# Editing a minibinder against a streptococcal YokE-like protein

The target was a YokE-like PH domain-containing protein from Streptococcus, or possibly one domain of it.

Target sequence: MFLKLEEVHDFLKENSLYDDHTHVIWATIRTGGTSNAYFILAFTLDNLVVLDITAMGKIAGIGRIYPAEEILSAELKKKLLFGYQFCFETAEGIHKLHVNKGILGTKWHAEEFQALLNTTAYSYFRFSKE

Starting binder: QEELTPTRLIRILRALYRRNIKKKAKPEHREAFERFLQQLEQAEGQGSEALAEIMRRFYQEHGDHYNKNVILLFARLLRRVERTVEQERRRRQ

Predicted starting complex, target first:
Amino acid sequence: MFLKLEEVHDFLKENSLYDDHTHVIWATIRTGGTSNAYFILAFTLDNLVVLDITAMGKIAGIGRIYPAEEILSAELKKKLLFGYQFCFETAEGIHKLHVNKGILGTKWHAEEFQALLNTTAYSYFRFSKE
Amino acid sequence: QEELTPTRLIRILRALYRRNIKKKAKPEHREAFERFLQQLEQAEGQGSEALAEIMRRFYQEHGDHYNKNVILLFARLLRRVERTVEQERRRRQ
């Protein structure tokens, strides 16, 4: 079952983490060898929210909330081969996740990713094409 | 969401200095922030209210010296500390 954008929005609203400028994208972290851990990154005016995602593609819960004032920098870098690396820095260190431009079977991801690249709504970072 | 303790607040502000001020600000503004950090460190054991006062004074006296993104982050952090202080006051009543 594919995760719908409405399901992500409803979850964020239930947790008071949604606003009118919210955008969400899929991201991954390599966990070893050929394995990846999957997350949703939710960008809001006040927070960057990391949602944990199960192997079945469902929201497992809130993994971490980063208040905007704790994000010292955020940057999206195009990788040499495919996709992007999203990096952000907090007092605890640098956090890196991989973001693909499109996700097969999840049309809303590409649309949200493009919207994220074009927005200046978030005080803690902005994305731009090079 | 982690609690904003005095120790964590100082860690965040040191990281803000290192990441966004140390290499980018004019020397006098860099030095002012360094003195501010020293004041915070000396007051760490006095609690959130003491730190909030030091931050509030610095914001009033030096806020215009730093770029917009730095000051917005600082102001949001100060408001968060002030809410912590107000919550502590209510518990004592």

All structures here were computed models of the target with its binder, and all outcomes were predictions drawn from them, not measurements.

## The arginines of helices 1 and 4

The first variant, R8Y+I12R, changed helix 1 of the starting binder, which served as the parent sequence. Binder Arg8 had formed salt bridges with target Glu70 and Glu92 while lying near the like-charged target Arg64, and binder Ile12 had rested against Glu70. The pair was predicted to be deleterious, and no reliable bound arrangement emerged. Removing the salt bridges or putting a charge at a packing position could each have been responsible.

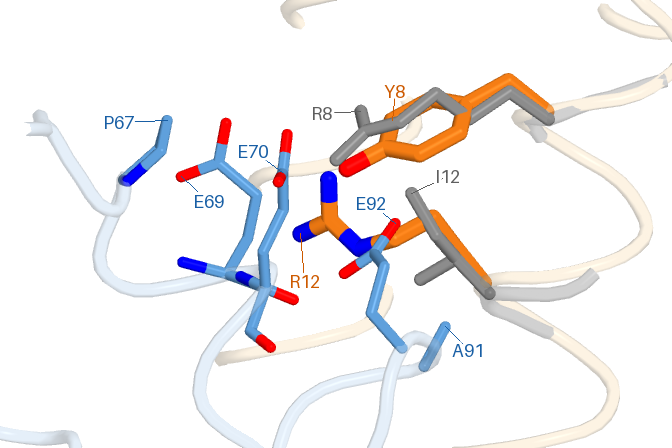
R8Y+I12R is overlaid on the parent pose near target Glu69, Glu70 and Glu92, with old side chains in gray, new ones in orange and target residues in blue. Here and below, any dashes link polar atoms that lie close in one sampled model; a bond that most other predictions lack is treated as absent in the text.

R76V replaced an arginine in binder helix 4 that had paired with target Asp46 and Glu69 and also lay against Glu69. This variant underperformed in silico and could not be placed on the target with confidence. Valine, short and uncharged, probably had no way to engage those carboxylates.

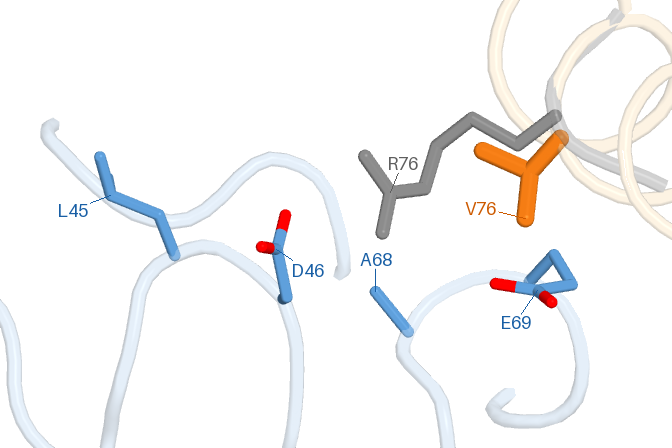
R76V is overlaid on the parent pose beside target Asp46 and Glu69.

R19I+L73F edited both helices. Binder Arg19 had leaned on target Leu72 and Glu89, with a salt bridge to Glu89 and a hydrogen bond to target Ser73, while binder Leu73 had contacted target Glu69. The combination was predicted to be harmful, and its binding geometry was uncertain. The loss of arginine's polar contacts and the bulk of phenylalanine were both plausible causes.

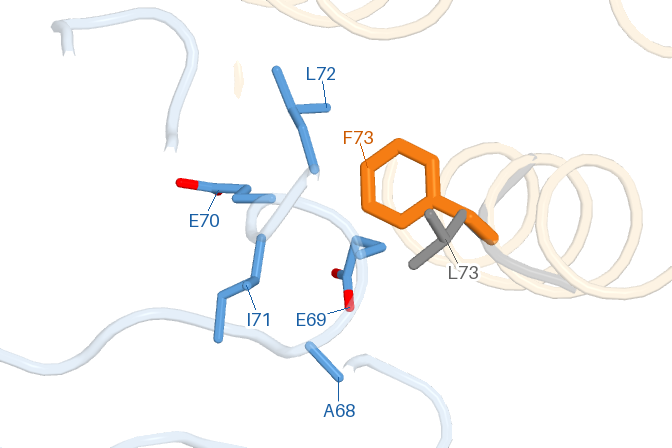
L73F is overlaid on the parent pose near target Glu69, Ile71 and Leu72.

## The side chains facing target Glu69, Glu70 and Leu72

I12Y put an aromatic ring where binder Ile12 had packed against target Glu70. The edit was predicted to be neutral and was not kept. Tyr12 reached target Leu72 as well as Glu70, and the binder shifted. Its Ala15 moved from target Ala91 to target Leu72, and its Arg18 and Arg19 gained hydrogen bonds to the target backbone at Leu72 and Ile71, respectively. Meanwhile, binder Arg8 lost its bridge to Glu70, and binder Leu16 came away from target Leu72. The gains and losses seemed to cancel.

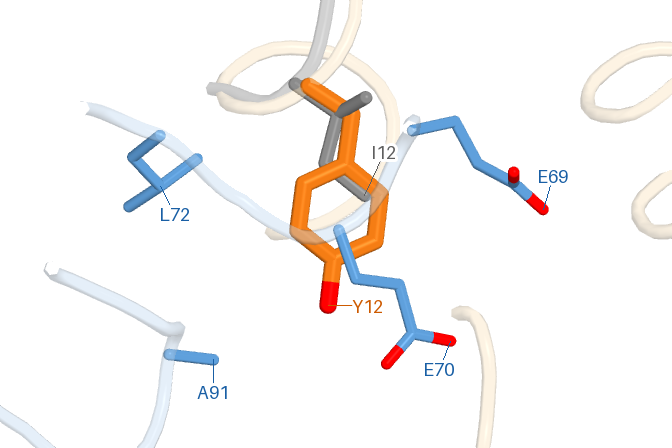
I12Y is shown near target Glu70, Leu72 and Ala91, with the old binder overlaid on the new pose.

In R11L+L77I, the outgoing binder residues were Arg11, which had lain against target Ala91, and Leu77, which had lain against target Glu69. The variant underperformed the parent sequence in silico and gave no trustworthy complex. Isoleucine branches closer to the backbone than leucine and might have fitted helix 4 less well, but its effect could not be separated from that of R11L.

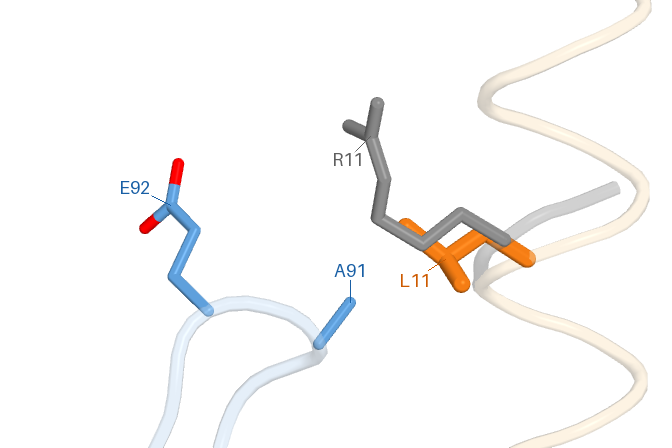
R11L is shown with target Ala91 and Glu92.

Asn20, in binder helix 1, had made a hydrogen bond to the backbone of target Leu72. Replacing it through N20M was predicted to be deleterious, and the binder's placement became doubtful. A methionine side chain cannot donate a conventional hydrogen bond and accepts one poorly, so it probably left that backbone without a partner.

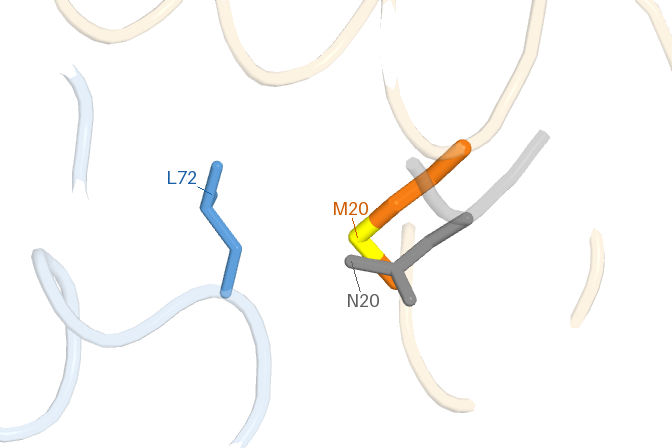
N20M is shown beside target Leu72.

L77N exchanged the binder leucine resting on target Glu69 for a polar residue of similar shape. It was predicted to be harmful, with no dependable pose to inspect. Glutamate has a nonpolar stem beneath its charged tip, and leucine may have covered that stem better. Asparagine also tends to be less comfortable in a helix.

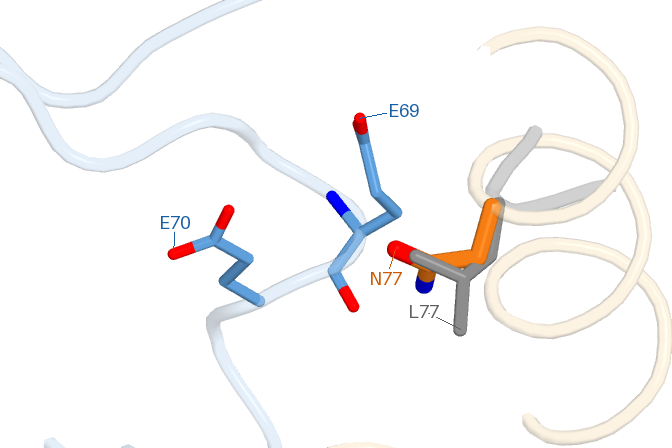
L77N is overlaid on the parent pose near target Glu69 and Glu70.

R76K kept the positive charge of binder Arg76, the partner of target Asp46 and Glu69. In silico, the variant underperformed, and its position on the target was unresolved. In this parent sequence, charge alone apparently did not suffice, perhaps because the interface relied on the reach and broad hydrogen-bonding group of arginine.

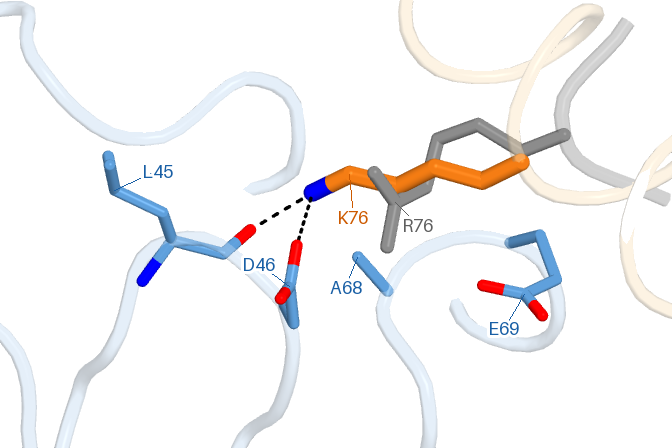
R76K is shown with target Leu45, Asp46, Ala68 and Glu69.

N20H+L73I altered both the binder asparagine bonded to the backbone of target Leu72 and a binder leucine packed against target Glu69. It outperformed the parent sequence in silico by a large margin and took its place. His20 preserved the backbone hydrogen bond, while Ile73 kept Glu69 and added contact with target Leu72. Holding that leucine through both hydrogen bonding and nonpolar packing may have seated the helices better, although neither edit was tested alone.

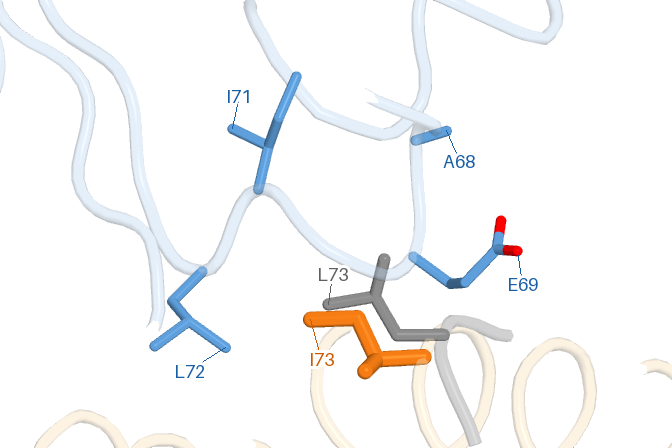
L73I is shown with target Glu69, Ile71 and Leu72.

With His20 and Ile73 carried forward, E2L+L77F changed binder Glu2, a loop residue that had only grazed target Arg64, and binder Leu77, still against target Glu69. The pair was predicted to be strongly deleterious and yielded no convincing bound model. Crowding by the phenylalanine ring was a reasonable suspicion, but a cost from removing the loop's negative charge could not be excluded.

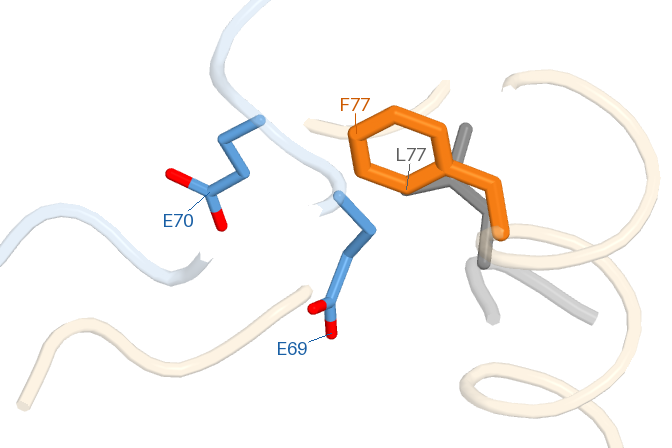
L77F is shown beside target Glu69 and Glu70.

## The acidic surface around target Asp46, Glu69 and Glu92

R76K was then made in the new parent sequence, where binder Arg76 still bridged to target Asp46 and Glu69. This time it was predicted to be harmless, though it was not adopted. Lys76 lay against Glu69 without forming the salt bridges. The interface containing His20 and Ile73 may have depended less on those bridges, an example of how an edit's effect can vary with the surrounding sequence.

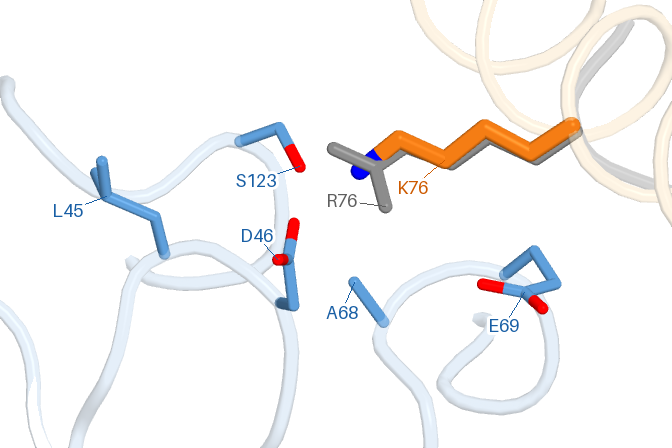
R76K is shown near target Asp46, Glu69 and Ser123.

R11I+R76V removed binder Arg11, by now paired with target Glu92, together with binder Arg76 and its links to target Asp46 and Glu69. The variant underperformed badly in silico. Ile11 merely brushed target Ala91, and Val76 retained only packing against Glu69. Giving up positive charge on both helices probably made the binder a poorer match for this acidic surface.

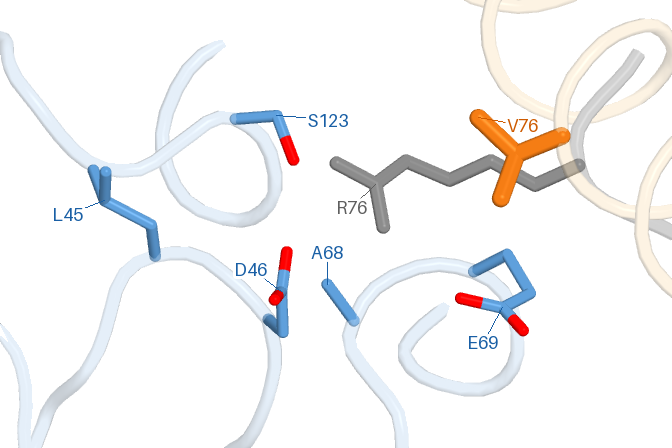
R76V is shown near target Asp46, Glu69 and Ser123.

R11A trimmed the binder's partner for target Glu92 to a methyl group. The change was predicted to be neutral, and the parent sequence stayed as it was. Ala11 made only marginal contact with target Ala91, so the bridge to Glu92 appeared dispensable. That pointed toward R76V as the main liability in the preceding pair, although isoleucine at position 11 need not have behaved like alanine.

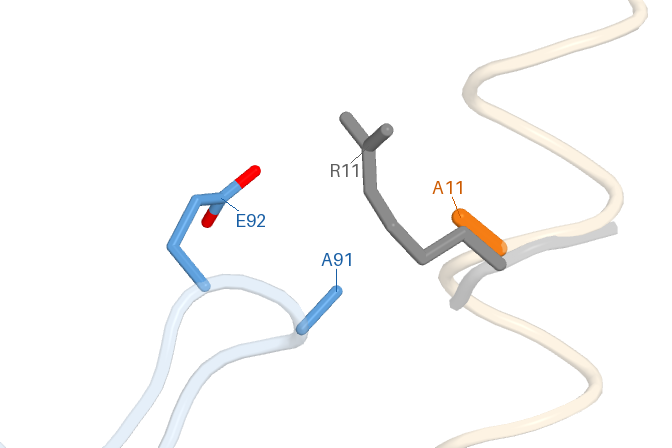
R11A is shown with target Ala91 and Glu92.

I12K introduced a positive charge where binder Ile12 had rested on target Glu70. It was predicted to be very harmful, and the complex could not be modelled reliably. A nearby glutamate was evidently no guarantee of a useful salt bridge. Since tyrosine had been tolerated here and the variant containing I12R had underperformed, the position seemed to need an uncharged packing surface.

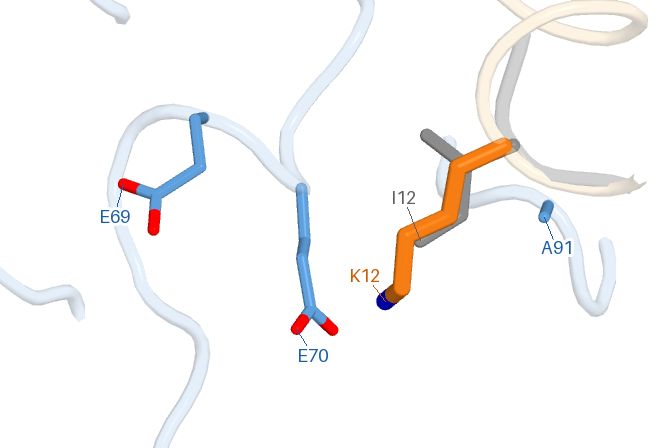
I12K is overlaid on the parent pose near target Glu69, Glu70 and Ala91.

H20L+R76D replaced binder His20, bonded to the backbone of target Leu72, and binder Arg76, paired with target Asp46 and Glu69. Together the edits were predicted to be severely deleterious, leaving no credible pose. Either could have contributed: the leucine side chain could not supply the hydrogen bond, and aspartate would be expected to repel the target's acids.

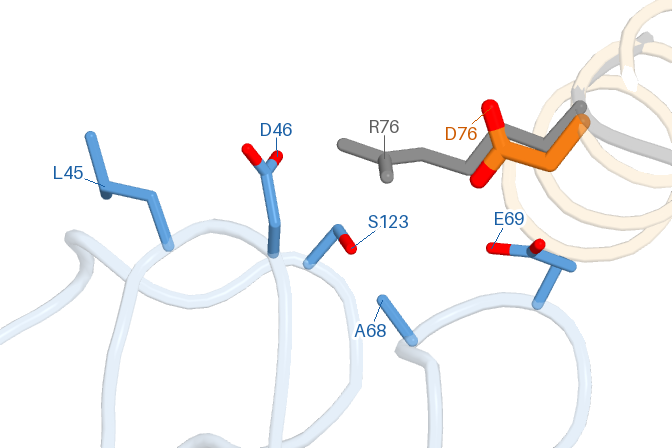
R76D is overlaid on the parent pose beside target Asp46 and Glu69.

## The edges near target Ser123 and Arg64

N69K lengthened and charged a residue in binder helix 4 that had scarcely reached target Ser123. The edit was predicted to be beneficial, and this variant became the parent sequence. Lys69 made only glancing contacts with target Ile71, Leu72, Ser123 and Tyr124, while binder Arg19 lost its hydrogen bond to target Ser73. These contacts did not explain the gain. General attraction to the acidic surface or lysine's greater preference for helices might have helped.

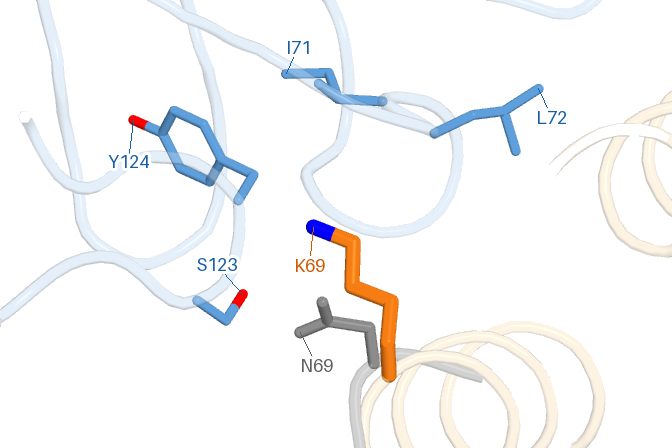
N69K is shown with target Ile71, Leu72, Ser123 and Tyr124.

L72V shortened the binder's own Leu72, a helix 4 residue that had lightly touched target Ser123. It was predicted to be harmless but offered no clear gain and was not retained. Valine skimmed the same serine, suggesting that this position contributed little to the interface.

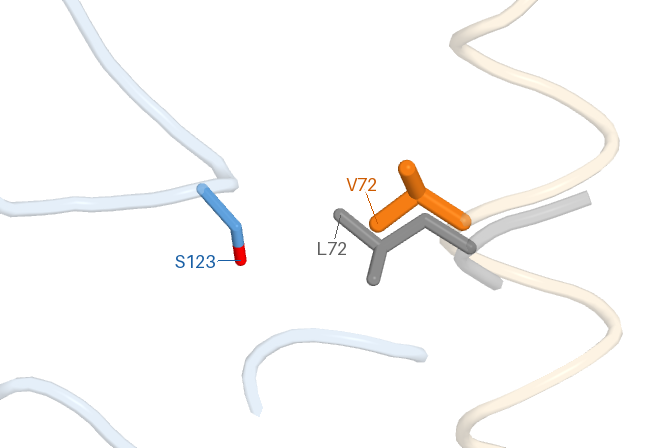
The binder edit L72V is shown beside target Ser123.

R8K+R11Q edited binder Arg8, which had bridged to target Glu70 close to target Arg64, and binder Arg11, which had contacted target Ala91 and bridged to target Glu92. The pair was predicted to be neutral and was not carried forward. Lys8 stayed near Arg64 and Gln11 still met Ala91, but neither formed a salt bridge. As with R11A, charge pairs at this end of helix 1 appeared optional.

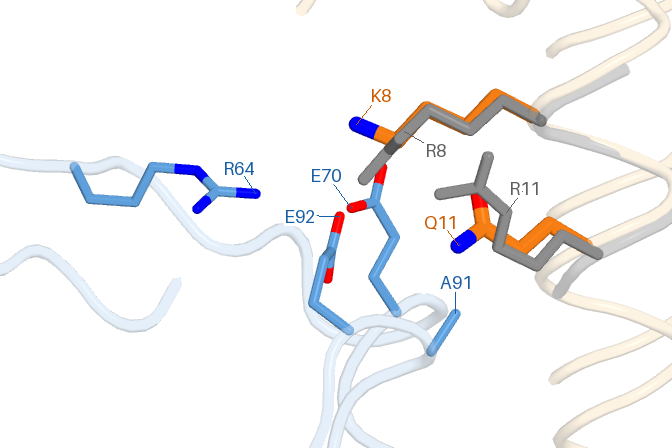
R8K+R11Q is shown with target Arg64, Glu70, Ala91 and Glu92.

## The whole interface

The best design was N20H+N69K+L73I, which far outperformed the starting binder in silico and had a confidently predicted interface.

Final binder: QEELTPTRLIRILRALYRRHIKKKAKPEHREAFERFLQQLEQAEGQGSEALAEIMRRFYQEHGDHYNKKVILIFARLLRRVERTVEQERRRRQ

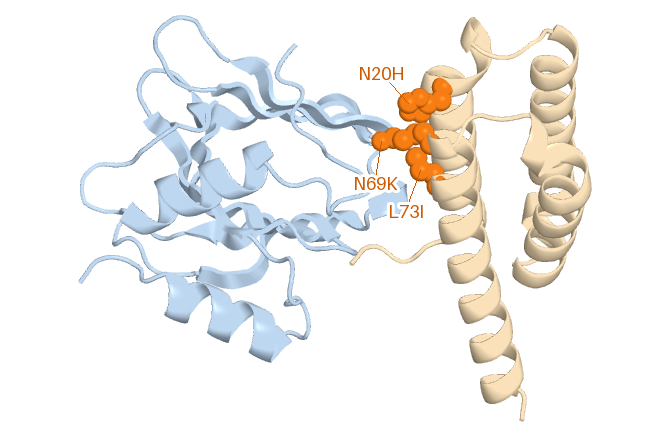
The final complex is shown with the target in pale blue, the binder in pale orange and the side chains changed by N20H+N69K+L73I as orange spheres.

The predictions favored a binder whose helices 1 and 4 packed around target Glu69, Glu70 and Leu72. Binder Ile12, Leu16, Ile73 and Leu77 supplied that nonpolar surface, with tyrosine tolerated at position 12. Binder position 20 appeared to need a side chain able to hydrogen-bond to the target backbone, and histidine there did best in combination with Ile73.

Around this core, the models favored long, positive side chains: binder Arg19 facing target Glu89, Arg76 facing target Asp46 and Glu69, and the unedited Arg80 facing target Glu69 and Glu70. Lysine was predicted to be helpful at binder position 69, and was acceptable at 76 only with His20 and Ile73 present. In the improved designs, binder positions 8, 11 and 72 allowed some variation. The predictions argued against a positive charge at binder position 12, a nonpolar side chain at 20, and a short neutral or acidic one at 76. They also favored keeping binder Leu77, since every variant that replaced it underperformed.